# Substitutions in a minibinder against a polymer-forming cytoskeletal protein

The target is a polymer-forming cytoskeletal protein from Paenibacillaceae.

Target sequence: MRRKNKQPAGTRYTLIGLGTSAQGKLECEANLRIEGHFQGEIECAGQVVIGETGEAKSSIRGAEIIVAGHVIGDIVSEGKLTITGSGQVDGNVNVTKLVIVEGGLLNGSSHMEREAAVQAFSKNKDKDMEKGSDKQADKSPVKKQTPRPEAG

Starting binder sequence: QRANFSIIIIQLRVEPPDNLPGLLRVYFRFKFSDGTYVDMEFFVPRNEEGTLEFTAENFDRILEEGAEMELRARKKQ

The two are predicted to dock like this:
């Protein structure tokens, strides 16, 4: 029997569709797209896309991550994270490049790794582990003088 | 000089400004080691995609400039 529908090698993906809720640990060797709700852990070798209708209460590790919906959890990638104009990330991010489209929101701490760094981000530098008392406090802006990010 | 004054970014937003269509408004919320939170905003030219890119190099520069601006503001007042 001959296969008739061959997907391109670089475009295969797993889809969690709108209206689906799932929880657990998701390990994916290729690409992953989430349009429904997922809770747990995501480890993907390829690209992870959280679509505009998607919500992931999950840690996410992927080669490239695009957030157009909502992520609650930490994101780790040796590549790029893109937060689109409808996207929001609540959690800590450790990536080599961050792209934010106007409208996008990152609510949590960010750490940018240099491209030569190994993805073992815990390789050293977890020595400040006690600082859990600075939670929130929401002081008004004291003033606003600008660092100037580069437009890309 | 400022040896104990460290800073991290805990919120980052990119928005179009209301009356400046050629610009993007970038918000940072900084958290300083003394527990102070400071919001800073600035405006950059908008590219066609309405995107901003951050890497380790410019992120470190942003953190350094944010810390310097805050320290100078505290000395003035």
């Amino acid at each position: 029997m001959r296969r008739k529908n061959k997907q391109p090698a670089g475009t295969r993906y797993t889809l969690i569709g709108l209206g689906t809720s799932a929880q657990g640990k998701l390990e994916c060797e290729a690409n992953l797209r989430i349009e429904g709700h997922f809770q747990g852990e995501i480890e993907c070798a390829g690209q992870v896309v959280i679509g505009e209708t998607g919500e992931a209460k999950s840690s996410i590790r992927g080669a490239e991550i695009i957030v157009a919906g909502h992520v609650i959890g930490d994101i780790v990638s040796e590549g790029k994270l893109t937060i689109t104009g409808s996207g929001q990330v609540d959690g800590n991010v450790n990536v080599t490049k961050l792209v934010i489209v106007e409208g996008g929101l990152l609510n949590g701490s960010s750490h940018m790794e240099r491209e030569a760094a190994v993805q073992a981000f815990s390789k050293n530098k977890d020595k400040d582990m006690e600082k859990g008392s600075d939670k929130q406090a929401d002081k008004s802006p004291v003033k606003k003088q600008t660092p100037r990010p580069e437009a890309g | 000089q400022r040896a104990n004054f460290s800073i991290i970014i805990i919120q980052l937003r990119v928005e179009p400004p209301d009356n400046l269509p050629g610009l993007l408004r970038v918000y940072f919320r900084f958290k300083f080691s003394d527990g102070t939170y400071v919001d800073m905003e600035f405006f950059v030219p908008r590219n066609e995609e309405g995107t901003l890119e951050f890497t380790a190099e410019n992120f470190d520069r942003i953190l350094e400039e944010g810390a310097e601006m805050e320290l100078r503001a505290r000395k003035k007042q």

All structures and binding effects described here are computed predictions, not measurements.

## 1. L12I

Binder L12, in strand 1, packs against target I100 and shares a backbone hydrogen bond with target L106. Against the starting design, L12I likely wins on predicted binding.

Isoleucine keeps both contacts and adds packing against L106, so its branched shape probably fits this hydrophobic patch better. The pose shifts, bringing binder P16 against target G103 and binder P17 against target E102. This variant becomes the working design.

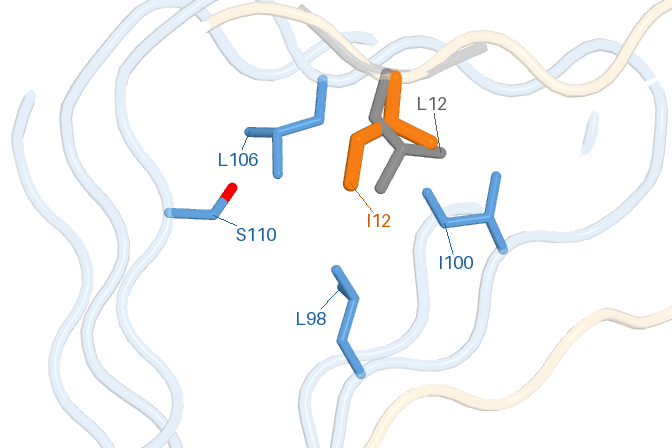
L12I beside target L98, I100, L106 and S110, with the old side chain gray, the new one orange and target residues blue. Here and below, any dashes link polar atoms that lie close in one sampled model; the text counts only contacts that most of the models share.

## 2. Q11P+I12T+E49I

Binder Q11 rests on target L105 and hydrogen-bonds to target N107, I12 contacts target I100 and L106, and loop residue E49 grazes target V101. The combination is expected to weaken binding greatly.

No reliable pose emerges, and the variant is dropped. Proline may distort strand 1, while threonine puts a hydroxyl against a hydrophobic surface.

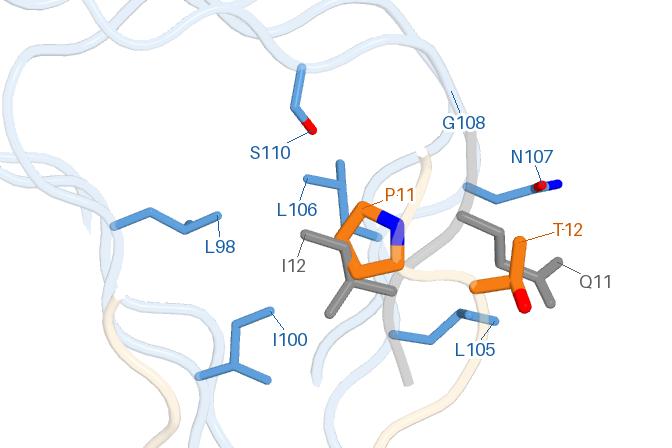
I12T and Q11P overlaid on the earlier pose, near target I100, L105, L106 and N107.

## 3. P17K+F54V+A56V+F59Y

Binder P17 touches target E102, and F54, in strand 4, touches target L98 and I100. In the binder's helix, A56 meets target M112 and R114, and F59 meets target S110 and M112. This variant shows a predicted loss in affinity.

Y59 gains target H111 and a hydrogen bond to the S110 backbone. However, V54 trades I100 for M112, V56 loses R114, K17 only brushes E102, and binder E53 leaves target V99. The lost packing may outweigh the gains.

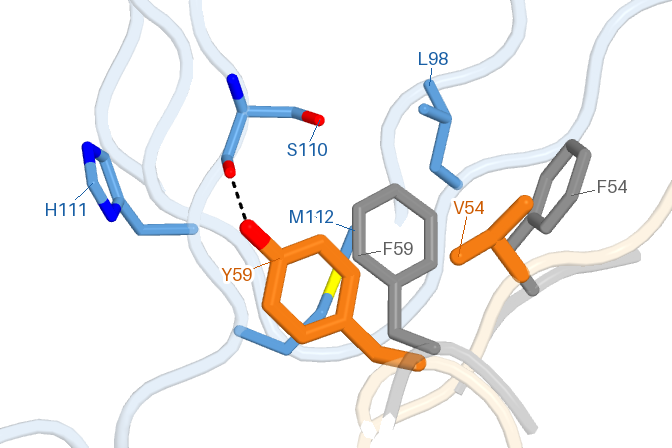
F54V and F59Y near target L98, S110, H111 and M112, with the old binder overlaid on the new pose.

## 4. R13L+L24Y+E53D+F59L

Binder R13 contacts target L105, L24 contacts target E102, and F59 contacts target S110 and M112. E53 lies against target V99 and forms a salt bridge with target K97. When these substitutions are modeled, the complex is strongly destabilized.

The binder cannot be placed with confidence. The shorter aspartate might reach K97 poorly, but its effect is inseparable from the others.

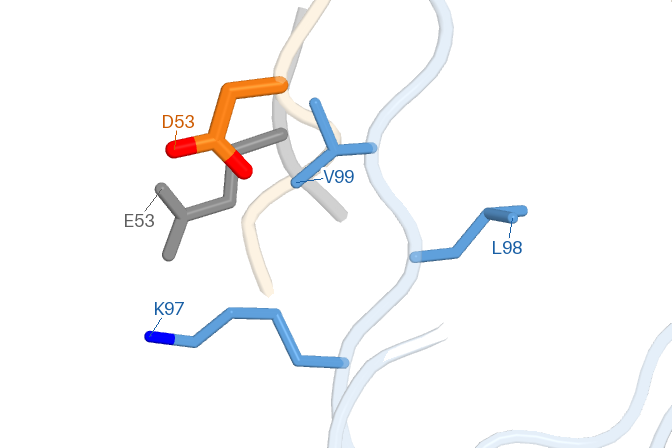
E53D overlaid on the earlier pose, near target K97, L98 and V99.

## 5. I10R+G50Y+L52W+T55F

Binder I10, G50 and L52 make backbone hydrogen bonds with target G108, E102 and I100, respectively, while T55 grazes target T96 and M112. The prediction is sharply reduced binding.

The model finds no dependable arrangement. Every replacement is larger, and the added bulk may obstruct pairing between the backbones.

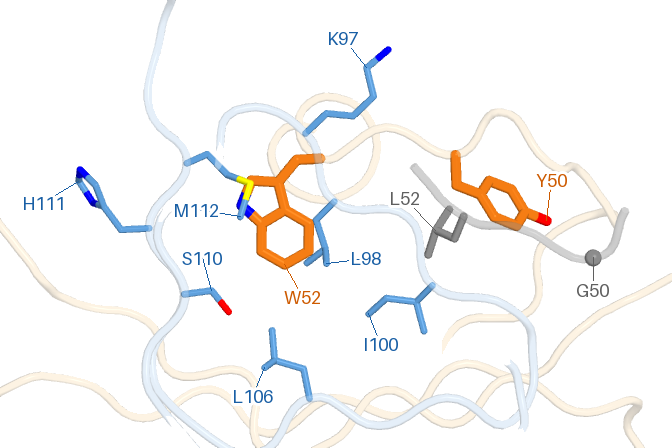
L52W and G50Y overlaid on the earlier pose, with target L98, I100 and L106.

## 6. I10S+Q11W+L52W

Binder I10 and L52 pair with the target backbone at G108 and I100, and Q11 engages target L105 and N107. Against the working design, this set likely loses heavily on predicted binding.

Its contacts are uncertain. Tryptophan removes the amide at position 11, and serine favors a strand less than isoleucine does, so either could loosen strand 1. L52W may also contribute.

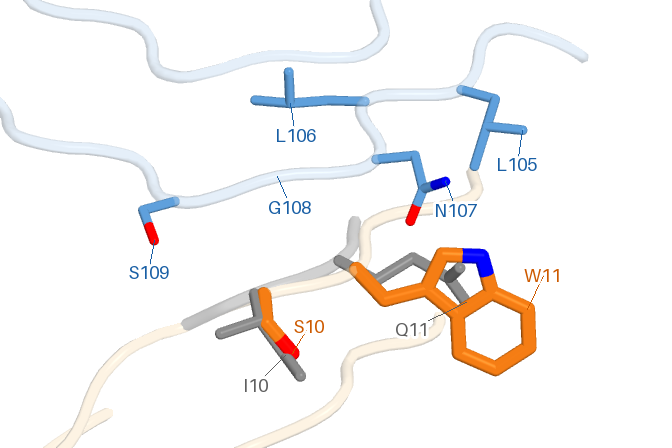
Q11W and I10S overlaid on the earlier pose, near target L105, N107 and G108.

## 7. R13Q+E15K+F54Y+A56I

In strand 1, binder R13 rests on target L105 and E15 skims target E102 and G103. F54 contacts target L98 and I100, and A56 contacts target M112 and R114. These substitutions are expected to weaken binding severely.

No credible pose results. A tyrosine hydroxyl may be costly to bury against aliphatic residues, and isoleucine may crowd the helix contact.

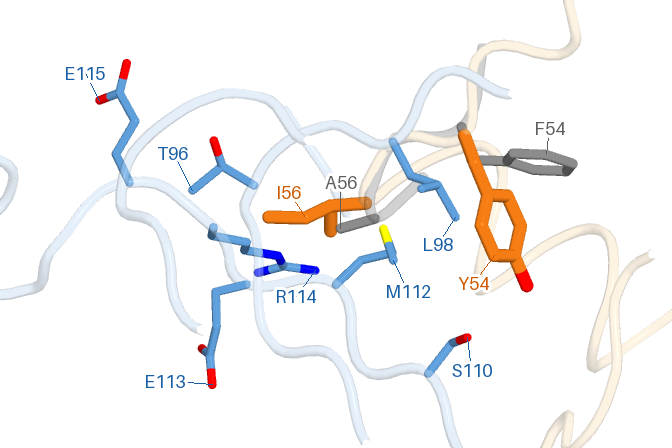
F54Y and A56I overlaid on the earlier pose, near target L98, M112 and R114.

## 8. I12F+L52F+T55Q

Binder I12 sits against target I100 and L106, L52 pairs with the backbone of I100, and T55 lightly touches target T96 and M112. The computed result is a large loss in affinity.

The binding geometry is unresolved. Phenylalanine preserves hydrophobicity at both strand positions, suggesting that size or shape may be the difficulty.

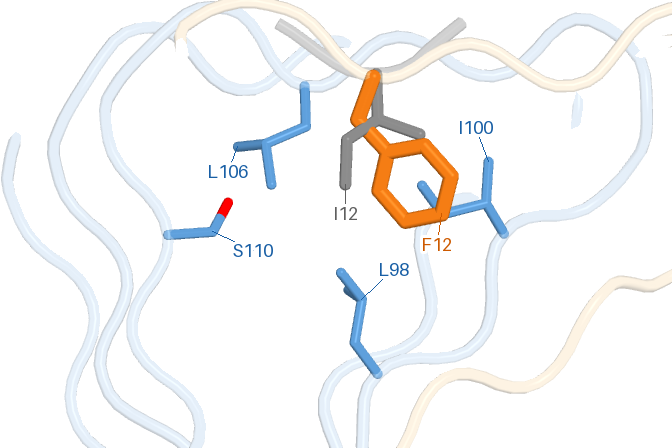
I12F overlaid on the earlier pose, near target L98, I100 and L106.

## 9. V14P+G50A+F54Y+A56D

Binder V14 contacts target I100, V101 and E102 and pairs with the target backbone at G103 and G104. G50 pairs with E102, F54 lies on target L98 and I100, and A56 meets target M112 and R114. Modeling this set greatly destabilizes the complex.

No pose is trustworthy. Proline lacks an amide hydrogen and could interrupt the pairing of strand 1, although any of the substitutions might contribute.

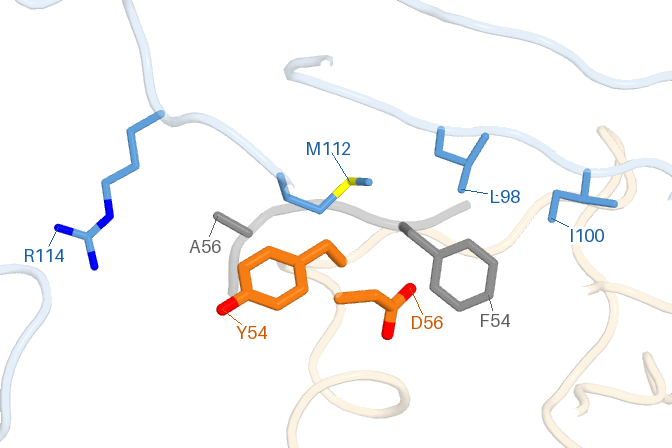
F54Y and A56D overlaid on the earlier pose, near target L98, I100, M112 and R114.

## 10. I10S+V14Y+L24R+F59L

Binder I10 pairs with target G108, V14 lies along target I100 to E102, L24 touches E102, and F59 covers target S110 and M112. The prediction is much reduced binding.

The model does not settle on a placement. Arginine could in principle complement E102, but tyrosine may be too large for the space that valine occupies.

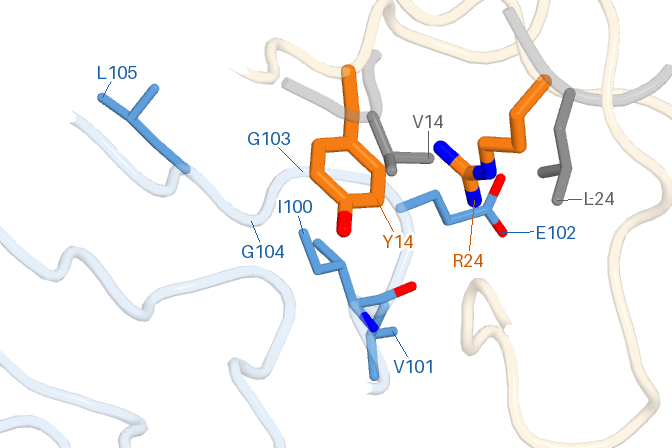
V14Y and L24R overlaid on the earlier pose, near target I100, V101 and E102.

## 11. L23Y+V44F+G50N+T55D

Binder L23 and V44 have no persistent target contact. In the binder's loops, G50 pairs with the backbone of target E102 and T55 grazes target T96 and M112. Against the working design, this combination likely wins on predicted binding.

N50 and D55 retain those contacts, Y23 gains none, and F44 merely brushes target Q136. As the pose shifts, binder P16 moves from target G103 to E102, binder P17 leaves E102, and binder F54 leaves target I100. These contacts do not explain the gain. All four substitutions enter the working design.

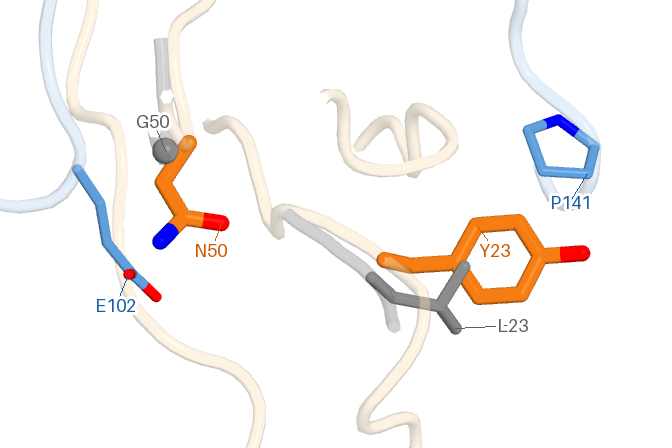
G50N and L23Y with target E102 and P141, the old binder overlaid on the new pose.

## 12. Q11M+I12S+F44Q

Binder Q11 engages target L105 and N107, I12 contacts target I100 and L106, and F44 skims target Q136. The set is expected to weaken binding markedly.

No reliable complex forms in the model. Methionine cannot reproduce glutamine's hydrogen bonding, and serine is probably too small and polar for the hydrophobic patch.

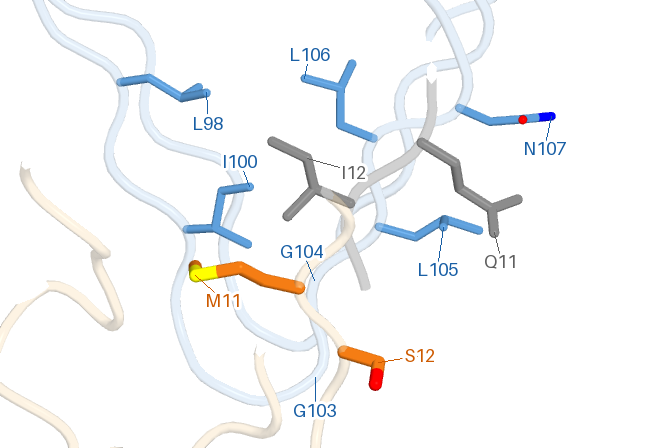
Q11M and I12S overlaid on the earlier pose, near target I100, L105, L106 and N107.

## 13. Q11N+R13L+F43H+A73S

Binder Q11 and R13 both rest on target L105, with Q11 also bonding to target N107. F43 grazes target K139, and A73 grazes target Q145. This variant shows a predicted loss in affinity.

In a shifted pose, L13 still contacts L105, while H43 and S73 have no lasting contacts. N11 keeps the N107 bond but loses L105, suggesting that glutamine's extra methylene supplies useful packing.

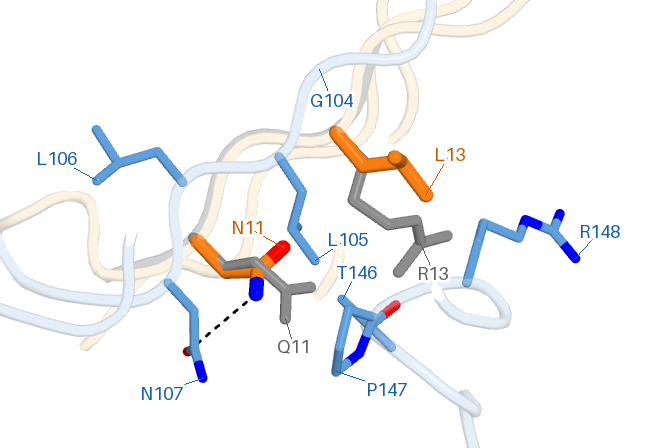
Q11N and R13L near target L105 and N107, with the old binder overlaid on the new pose.

## 14. I12K+Y23F+R61K+A73P

Binder I12 contacts target I100 and L106, A73 skims target Q145, and Y23 and R61 have no regular target partner. In the model, the complex is strongly destabilized.

K12 only brushes target G104 to L106 and loses its backbone bond. As the pose shifts, binder I10 releases target G108 and binder Q11 releases target L105 and N107, although binder R13 gains a bond to target G103. F23 grazes target P149, while K61 and P73 stay unengaged. A charge at the hydrophobic patch probably peels away part of strand 1, and proline may also disturb the helix.

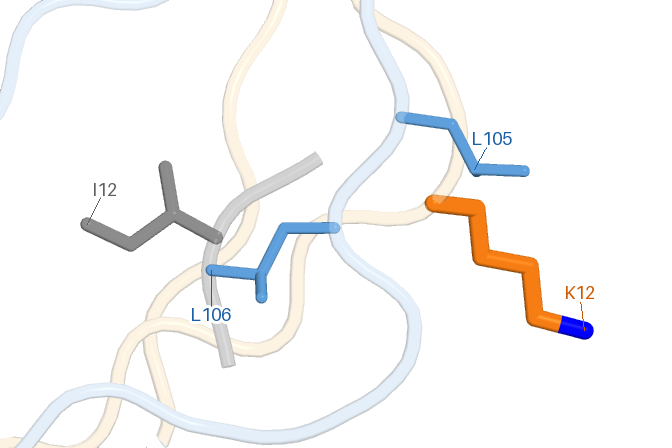
I12K near target L105 and L106, with the old binder overlaid on the new pose.

## 15. I12L+R13L+P16K+T51W

Binder I12 touches target I100 and L106, R13 touches target L105, P16 touches target E102, and T51 touches target V99 and V101. The prediction is greatly reduced binding.

The new residues keep these partners, except that L12 loses its packing against L106. The pose shifts, and binder R46 loses its salt bridge to E102. Reversing the first trial's substitution probably accounts for part of the decline.

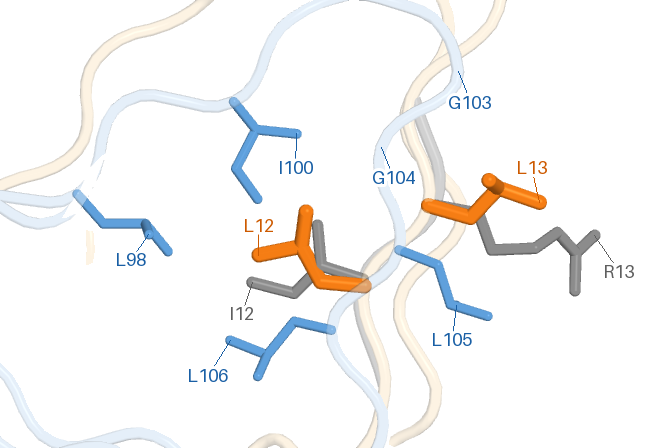
I12L and R13L near target I100, L105 and L106, with the old binder overlaid on the new pose.

## 16. P16A+F54M+F59H

Binder P16 lies against target E102, F54 against target L98, and F59 against target S110 and M112. Compared with the working design, this set likely wins on predicted binding.

All these contacts persist, and H59 adds a hydrogen bond to S110. In the shifted pose, binder V14 gains packing with target V101 and binder N50 with E102, while binder L24 and R46 release E102. Histidine plausibly suits a partly polar site, though no substitution is tested alone. All three join the working design.

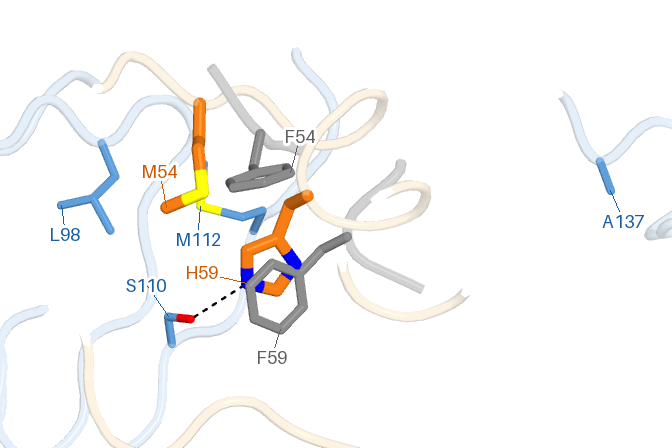
F54M and F59H beside target L98, S110 and M112.

## 17. Q11D+A16I+L52T+A56E

Binder Q11 engages target L105 and N107, A16 touches target E102, L52 pairs with target I100, and A56 touches target R114. The combination is expected to weaken binding greatly.

No convincing pose appears. Aspartate may be too short and polar to cover L105, and glutamate brings no evident rescue despite the nearby R114.

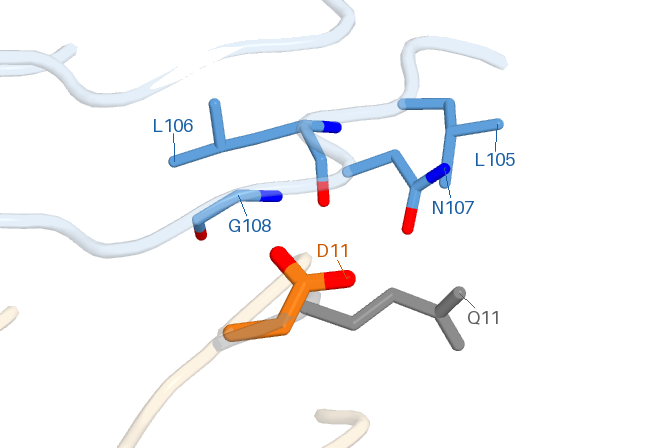
Q11D overlaid on the earlier pose, near target L105 and N107.

## 18. A3S+T51S+N58D

Binder T51, in strand 4, spans target V99 and V101, whereas A3 and N58 make no consistent contact. The computed affinity is essentially unchanged.

The pose shifts, and S51 keeps V101 but loses V99, suggesting that threonine's methyl group contributes little here. The working design is retained.

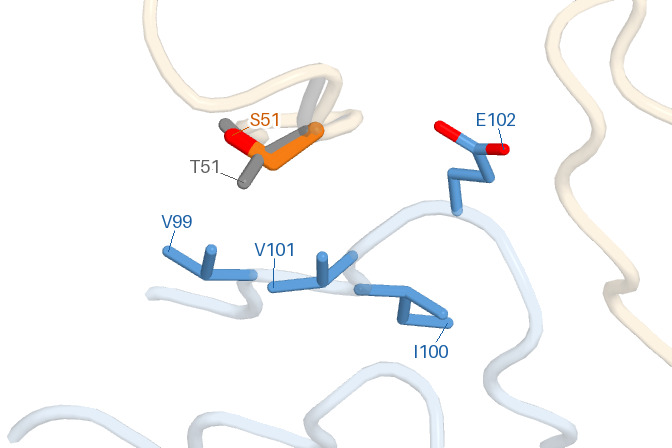
T51S near target V99 and V101, with the old binder overlaid on the new pose.

## 19. F43Y+N58D+R61A

Binder F43, in strand 3, skims target K144 and T146. In the helix, R61 grazes target S140 and N58 has no stable partner on the target. When this set is modeled, the stability of the complex is about the same.

After a shift in pose, Y43 lies against target R148 and P149, while D58 and A61 are unengaged. This terminal stretch of the target may be too mobile to reward extra packing. The substitutions are not carried forward.

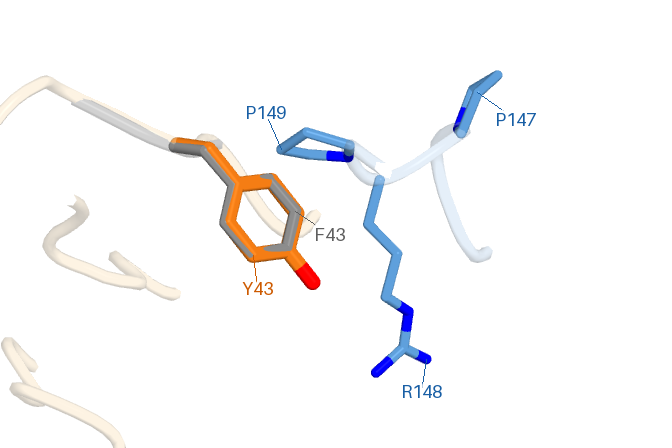
F43Y near target P147, R148 and P149, with the old binder overlaid on the new pose.

## The final design and what the target favors

The best design is that of trial 16, carrying L12I+P16A+L23Y+V44F+G50N+F54M+T55D+F59H. It is predicted to bind far better than the starting design, and its interface is modeled with confidence.

Final binder sequence: QRANFSIIIIQIRVEAPDNLPGYLRVYFRFKFSDGTYVDMEFFFPRNEENTLEMDAENHDRILEEGAEMELRARKKQ

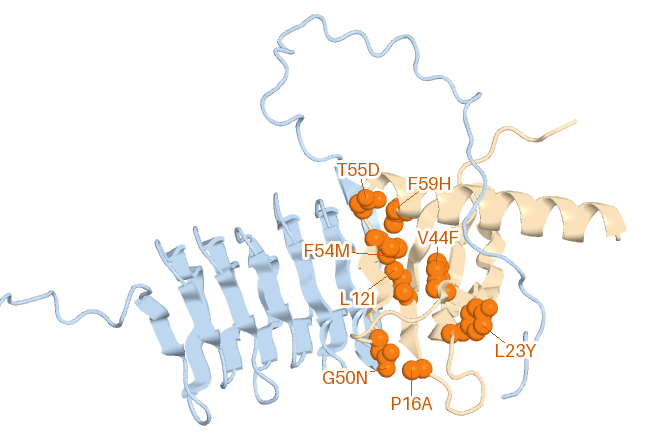
The whole final complex, with the target pale blue, the binder pale orange and side chains that differ from the start as orange spheres.

The predictions favor a binder that pairs two strands with the target's backbone. Binder positions 9, 10, 12 and 14 bond to target S110, G108, L106 and G103, while positions 50, 52 and 54 bond to target E102, I100 and L98.

The clearest side-chain preference is isoleucine at binder position 12, against target I100 and L106. The others are inferred from grouped substitutions. Strand 1 appears to favor glutamine at 11, which reaches both target L105 and N107, and compact, hydrophobic valine at 14. Asparagine at 50 offers a hydrogen bond to target E102, methionine at 54 covers target L98, and histidine at 59 combines packing with a bond to target S110. Binder A56 and D60 meet target R114 with a small side chain and a complementary charge.

The predictions disfavor sets that put proline in strand 1, a polar, charged or aromatic residue at 12, an aromatic ring at 14 or 52, tyrosine at 54, or a larger residue at 56. Added packing against the target's C-terminal tail shows no clear predicted benefit.